# A minibinder against the transcription elongation factor GreA

Our starting design was a 64-residue minibinder that rested three of its helices against a helical surface of GreA, a transcription elongation factor from Katanobacteria. All structures and binding changes here came from a computational model judging predicted interfaces, and none was measured.

Target sequence: MDTTEKVYLTLEGLKNLKEEYDKLVNVERPESVKMIELALNDGGSDDNAQYEIAIERSLALERKIADIEETLKKAILIDEGVARSEVGLGSKVTIEQDGKTTKYTIVGSAEANPQEGRISNESPLGKKLLGRKKGQLVEIRESEITYKVVDID

Starting binder: MKEFEDDDDSDDKAEVKALLYLLMNPEIRKILTKSPKGRRILRRLIRKVRRFRRRNKDDFEDFI

Modelled complex:
Amino acid sequence: MDTTEKVYLTLEGLKNLKEEYDKLVNVERPESVKMIELALNDGGSDDNAQYEIAIERSLALERKIADIEETLKKAILIDEGVARSEVGLGSKVTIEQDGKTTKYTIVGSAEANPQEGRISNESPLGKKLLGRKKGQLVEIRESEITYKVVDID
Amino acid sequence: MKEFEDDDDSDDKAEVKALLYLLMNPEIRKILTKSPKGRRILRRLIRKVRRFRRRNKDDFEDFI
Repeated sequence: MDTTEKVYLTLEGLKNLKEEYDKLVNVERPESVKMIELALNDGGSDDNAQYEIAIERSLALERKIADIEETLKKAILIDEGVARSEVGLGSKVTIEQDGKTTKYTIVGSAEANPQEGRISNESPLGKKLLGRKKGQLVEIRESEITYKVVDID
Repeated sequence: MKEFEDDDDSDDKAEVKALLYLLMNPEIRKILTKSPKGRRILRRLIRKVRRFRRRNKDDFEDFI
């Protein structure tokens, strides 16, 4: 067995990924094929803008499908909420900095989206939060920035 | 020629997989082989696979 990096997913994350995969394969892929056919049948444009766009969209779609398949191959299911007394993969954590509270969900790198509040367990903040309990302080890199774990859901 | 900032090999691997998925789709191949324009696109995509294969030899065999 090779040492390929594993992807940790919650049950909800795995379900969402499989639903996205199904949509891509059963809905979007047939649509992309139709768009390529329409662009080629339009026939009159020698500047090839329409079919080039259709091809690039199909390639982007196939990249998404391939990425999801790779993720599913490497996926290891984690149990949410089992360690509700401490931060773990799948935990929803509320932290406080300078009177401001922010909610994060700790996820694997494949599900990370900081703009939507999902941070990777491999990120600097995610690594520091893992294993913390309510009320504990977290410091990043000897900086003077300190976060307090206020709640763990 | 332009200078590229190379990413790691994982991006190239996904790119090759996407190209192979597109090229191996029977409906895509049917559409692209119908016309001279479609056949030019097909040849261009095959060249892209060849270029990525040279850079990602170790993992390419798993796709086939």

On the binder's helix 2, Lys17, Ala18, Leu19, Tyr21 and Leu22 covered the target's Leu59, Glu62, Arg63 and Ala66, with polar links to its Glu69 and Glu70. Helix 3 set Ile28 and Ile31 against the target's Val33 and Glu37. Helix 4 reached the target's Leu40, Tyr51, Glu52 and Ile55 through Lys37, Ile41 and Arg44.

A script mutated the binder, always working from the best design so far, which we call the parent.

## Helix 2 and the flanking helices

The first design changed glutamate 15 to arginine, tyrosine 21 to arginine and leucine 22 to glutamine. Glu15 had grazed the target's Arg63, while Tyr21 and Leu22 had lain against its Glu62, Ala66 and Leu59, with the tyrosine hydrogen-bonded to Glu69. This was a poorer predicted binder, and the model could not place it reliably. Losing hydrophobic contact may have mattered, but no single mutation could be blamed.

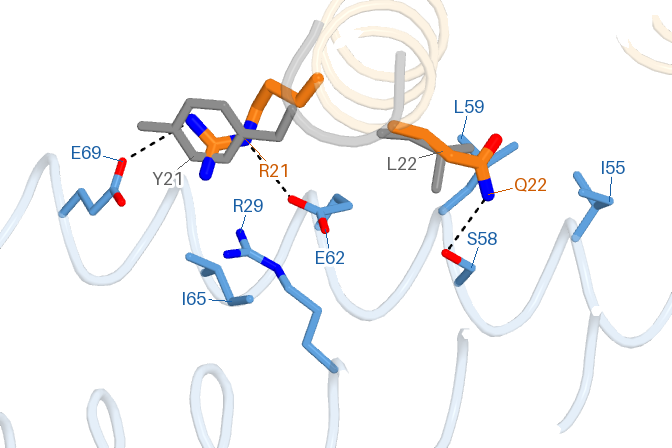
Tyrosine 21 to arginine and leucine 22 to glutamine, with old side chains in gray, new ones in orange and target residues, including Leu59, Glu62 and Glu69, in blue. Dashes in these pictures mark polar contacts in a single prediction; only those that persist from model to model count as bonds in the text.

Next came glutamate 15 to alanine with isoleucine 41 to valine. Glu15 sat at the margin, whereas Ile41 rested on the target's Tyr51 and Ile55. The pair was inferior by the score. Its pose was uncertain, though the shorter valine might have left a gap.

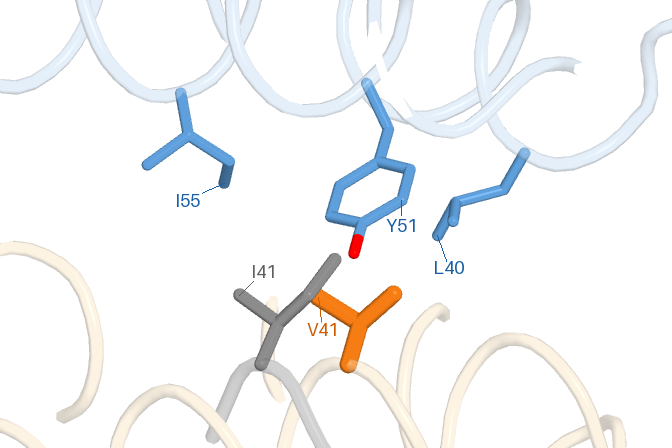
Isoleucine 41 to valine, with the target's Leu40, Tyr51 and Ile55.

Alanine 14 to asparagine replaced a residue that only brushed the target's Arg63. The mutation was computed to be favorable, and this design became the parent. Asn14 met the target's Ala66 and hydrogen-bonded to its Asp67, which suggested that a longer, polar side chain could reach a partner that alanine could not.

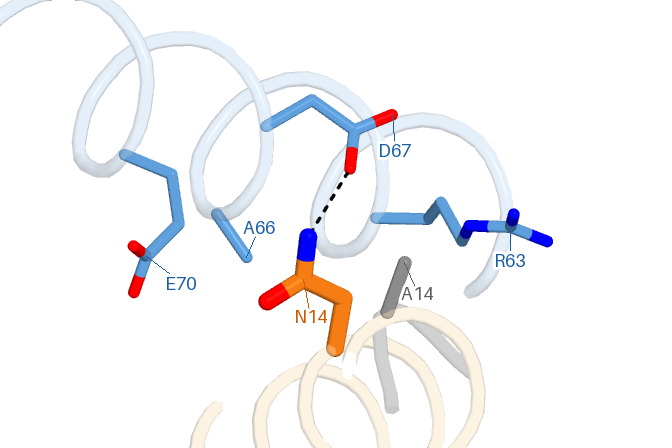
Alanine 14 to asparagine, with the target's Arg63, Ala66 and Asp67.

Asparagine 14 to aspartate altered that hydrogen-bonding residue, and isoleucine 31 to leucine altered one lying against the target's Glu37. Together they were predicted to destabilize the complex greatly. No dependable pose emerged, but a negative charge facing the target's Asp67 was a plausible cause.

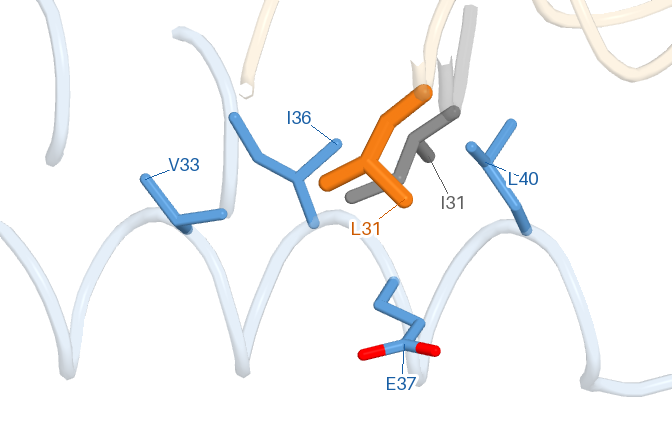
Isoleucine 31 to leucine, with the target's Val33, Ile36, Glu37 and Leu40.

## Around the target's Glu62 and Ala66

We then saw tyrosine 21 to arginine paired with isoleucine 28 to valine. The tyrosine had spanned the target's Glu62, Ala66 and Glu69, and the isoleucine had touched its Val33. The design was superior by the score and was carried forward.

Arg21 formed a salt bridge with the target's Glu69, despite lying near its positive Arg29. Val28 kept the old contact and Leu22 gained the target's Ser58, although Asn14 and Lys17 loosened their hold. The salt bridge may have helped, but neither mutation was tested alone.

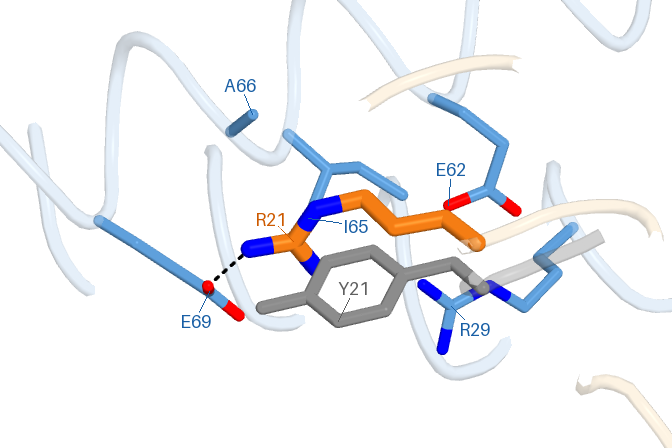
Tyrosine 21 to arginine, with the target's Arg29, Glu62, Ala66 and Glu69.

Lysine 17 to glutamine changed a residue that by now had no consistent partner. It was essentially neutral by the score, so the parent stayed. Gln17 merely skimmed the target's Ala66, apparently too lightly to matter.

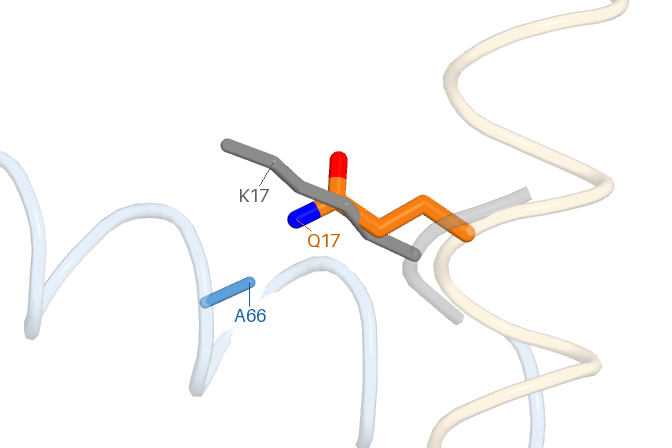
Lysine 17 to glutamine, with the target's Ala66.

Another design combined arginine 21 to lysine with leucine 22 to glutamine. Arg21 had bridged to the target's Glu69, and Leu22 had covered its Ser58 and Leu59. The result was a much poorer predicted binder, with no trustworthy placement. Lysine preserved the charge, so suspicion fell on the polar glutamine, though it was not isolated.

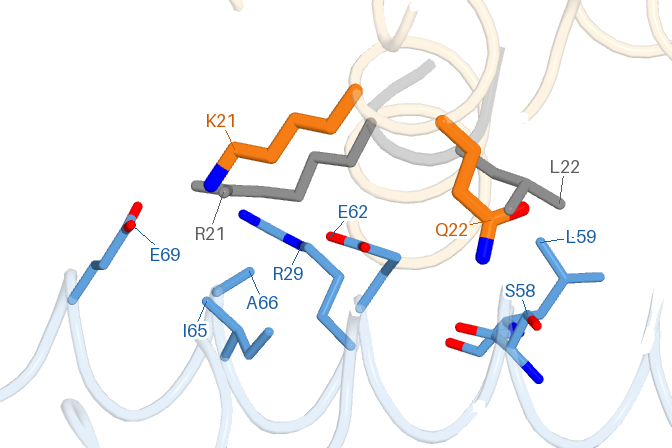
Arginine 21 to lysine and leucine 22 to glutamine, laid onto the earlier design's pose, with the target's Ser58, Leu59, Glu62 and Glu69.

Alanine 18 to histidine enlarged a residue nestled among the target's Leu59, Glu62 and Arg63. This was computed to be unfavorable. His18 retained only Arg63, probably because the ring could not sit as close as a methyl group.

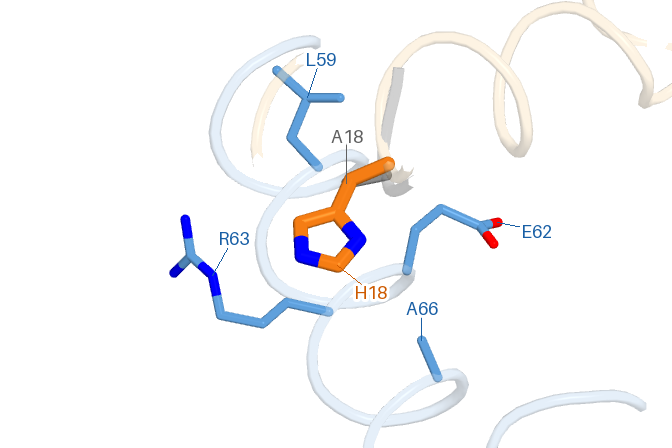
Alanine 18 to histidine, with the target's Leu59, Glu62 and Arg63.

## The target's Leu59 and Val33

Leucine 22 to phenylalanine arrived with isoleucine 31 to lysine. The leucine had lain on the target's Ser58 and Leu59, and the isoleucine on its Val33 and Glu37. The design was far inferior by the score, and its position was unresolved. Either the bulky ring or the new charge could have disturbed the fit.

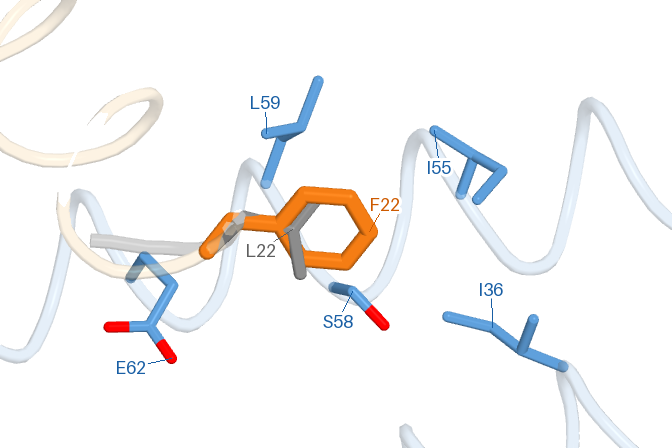
Leucine 22 to phenylalanine, with the target's Ile55, Ser58, Leu59 and Glu62.

Alanine 18 to lysine revisited the spot among the target's Leu59, Glu62 and Arg63, while arginine 40 to lysine replaced the partner of its Asp46. The pair was predicted to destabilize the complex severely. The model settled on no pose, but crowding at position 18 would agree with the histidine result.

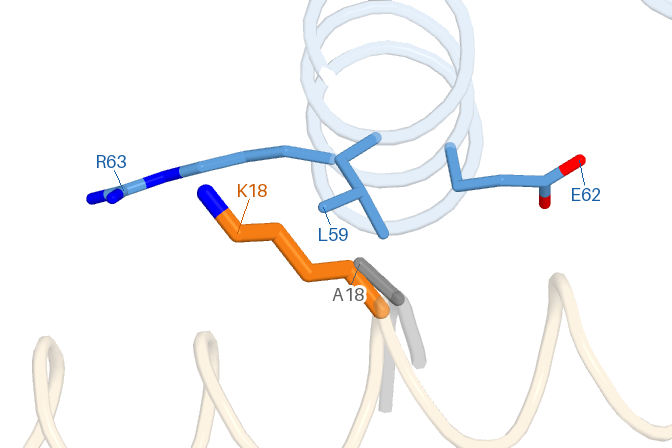
Alanine 18 to lysine, with the target's Leu59, Glu62 and Arg63.

The next design carried asparagine 14 to arginine, leucine 19 to arginine and isoleucine 31 to valine. Asn14 had only glancing contact with the target's Arg63 and Asp67, Leu19 lay on its Leu59, and Ile31 on its Val33 and Glu37. This was a better predicted binder and took over as parent.

Arg14 made a salt bridge to the target's Asp67, though close to the like charge of Arg63. Arg19 scarcely reached the target's Leu59, and Val31 settled on its Ile36 and Glu37. The new charge pair was a likely contributor, but the credit could not be divided.

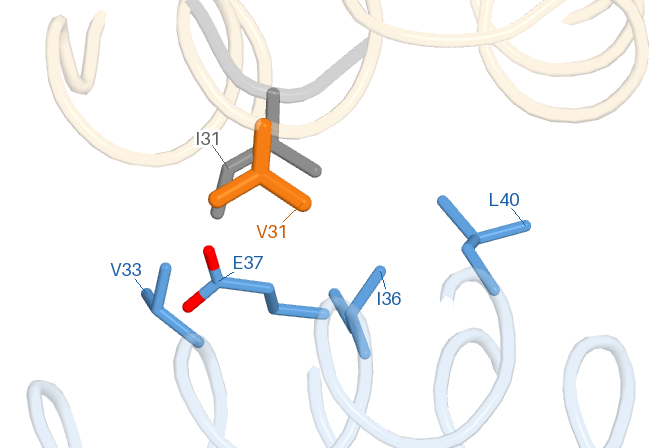
Isoleucine 31 to valine, with the target's Val33, Ile36, Glu37 and Leu40.

## The acidic rim and the hydrophobic center

Arginine 14 to lysine, arginine 21 to histidine and arginine 44 to lysine all changed salt-bridging residues. Their target partners had been Asp67, the Glu62 and Glu69 pair, and Glu52, respectively. The combination was computed to be unfavorable. Lys14 kept its bridge, but His21 only leaned on Glu62 and Lys44 found no lasting partner, perhaps for lack of reach.

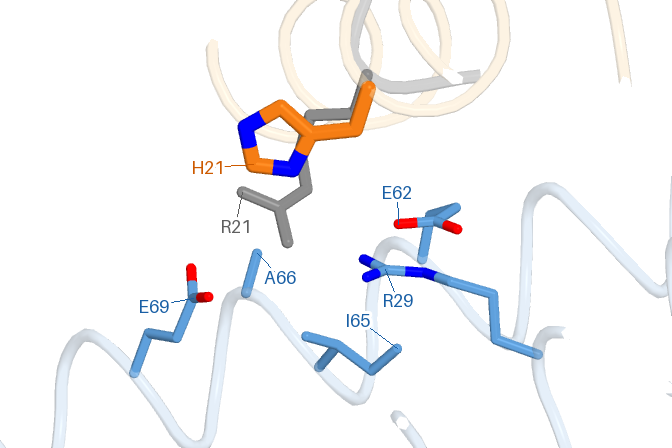
Arginine 21 to histidine, with the target's Glu62, Ala66 and Glu69.

Leucine 22 to alanine trimmed the side chain on the target's Ser58 and Leu59, and glutamate 27 to aspartate shortened one grazing its Val33. A poorer predicted binder resulted. Ala22 hardly met the surface, and Asp27 touched Val33 while the binder's Val28 lost it. Alanine was probably too small to fill the leucine's place.

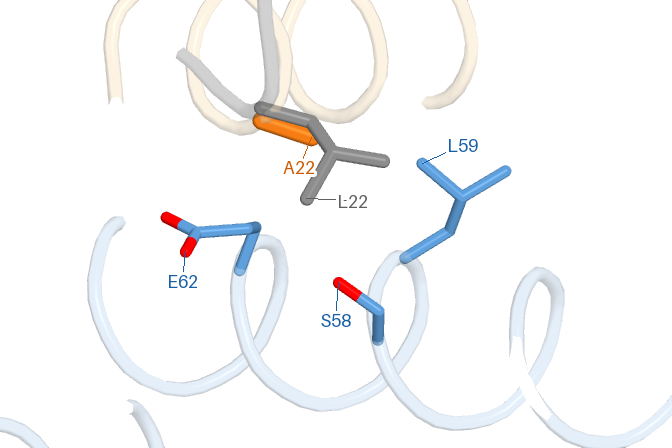
Leucine 22 to alanine, with the target's Ser58, Leu59 and Glu62.

Asparagine 25 to aspartate changed a loop residue brushing the target's Arg29 and Val33, and isoleucine 41 to tyrosine changed the one on its Tyr51 and Ile55. This design was inferior by the score. Asp25 sat near the target's negative Glu62, Tyr41 kept only Ile55, and Val28 again left Val33. Repulsion and looser packing could both have contributed.

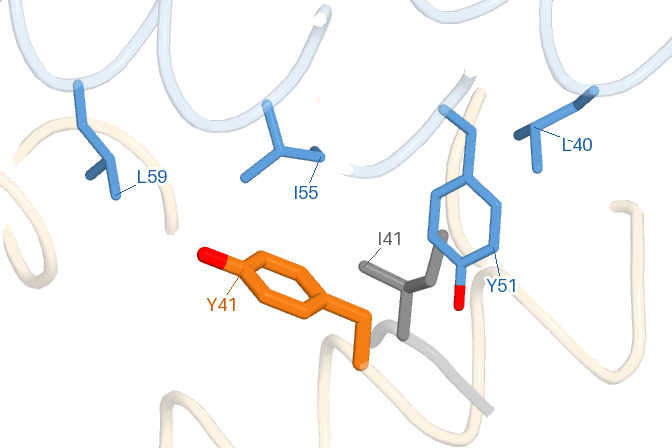
Isoleucine 41 to tyrosine, with the target's Tyr51 and Ile55.

## Helices 2 and 3 of the binder

Arginine 19 to lysine came with arginine 21 to tyrosine. Arg19 had just grazed the target's Leu59, and Arg21 had bridged its Glu62 and Glu69 near Arg29. The pair was predicted to stabilize the complex and gave us a new parent.

Lys19 lay against the target's Leu59, Ala18 regained its Glu62, and Tyr21 covered Glu62, Ala66 and Glu69, hydrogen-bonding to the last. Closer packing and relief of the repulsion from Arg29 may have outweighed the lost salt bridges.

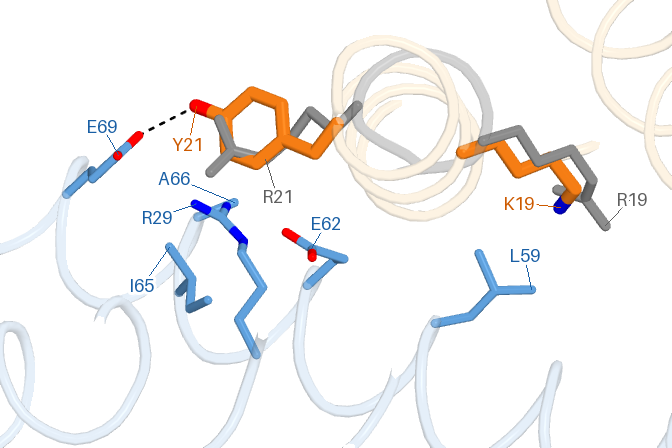
Arginine 21 to tyrosine and arginine 19 to lysine, with the target's Arg29, Leu59, Glu62 and Glu69.

Lysine 19 to asparagine and tyrosine 21 to tryptophan altered those same contacts, alongside leucine 32 to isoleucine, at a site skimming the target's Ile36, Leu40 and Ile55. The design was computed to be strongly unfavorable.

The binder shifted, bringing Asn19 to the target's Tyr51, Trp21 to its Leu59 and Ile32 to its Leu40. The links to the target's Asp67 and Glu69 disappeared, and the new contacts apparently did not compensate.

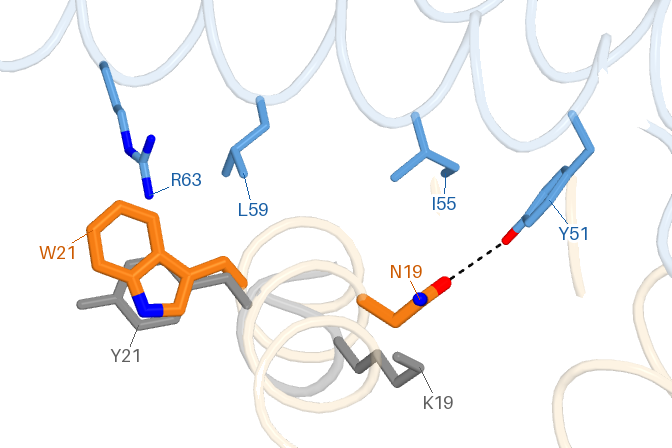
Tyrosine 21 to tryptophan and lysine 19 to asparagine, with the old binder laid onto the new pose beside the target's Tyr51, Ile55, Leu59 and Arg63.

Valine 28 to glutamine replaced a residue resting on the target's Val33. By itself it produced a far poorer predicted binder, which the model could not position with confidence. A longer, polar side chain presumably suited this hydrophobic spot badly.

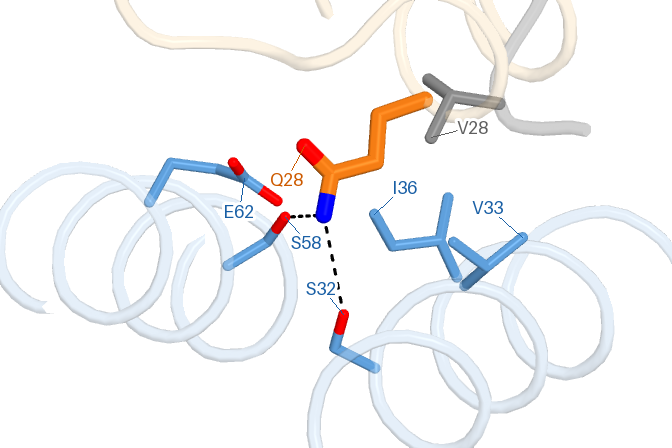
Valine 28 to glutamine, with the target's Ser32, Val33 and Ile36.

## What the GreA surface favored

The best design overall was the parent that introduced Lys19 and restored Tyr21. It differed from the start at Arg14, Lys19, Val28 and Val31, and was a far better predicted binder with a confidently modelled interface.

Final binder: MKEFEDDDDSDDKREVKAKLYLLMNPEVRKVLTKSPKGRRILRRLIRKVRRFRRRNKDDFEDFI

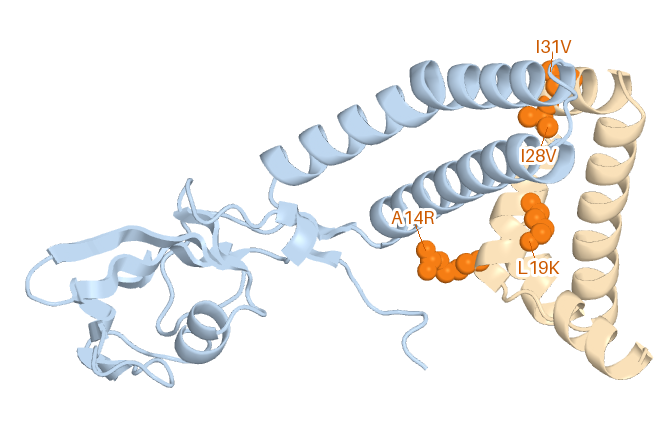
The final complex, with the target in pale blue, the binder in pale orange and side chains that differ from the start as orange spheres.

At the center, the predictions favored a small Ala18 beside the target's Glu62 and Arg63, and Leu22 over its Ser58 and Leu59. They also favored compact, branched hydrophobic residues: Val28 on the target's Val33, Val31 on its Ile36 and Glu37, and Ile41 on its Tyr51 and Ile55. The binder's position 21 suited tyrosine or arginine, either of which could lie over the target's Ala66 and bond to its Glu69.

Around the rim, the predictions favored long, positive side chains. Arg14 paired with the target's Asp67, Arg44 with its Glu52, and the unmutated Lys34 and Lys37 with its Glu37 and Asp47, while Lys19 rested on its Leu59.

The clearest predicted liabilities were bulk at binder position 18 and glutamine at 28. With less certainty, because these mutations came in combinations, the predictions also argued against replacing Leu22 or Ile41, and against putting negative charge near the target's Glu62 or Asp67.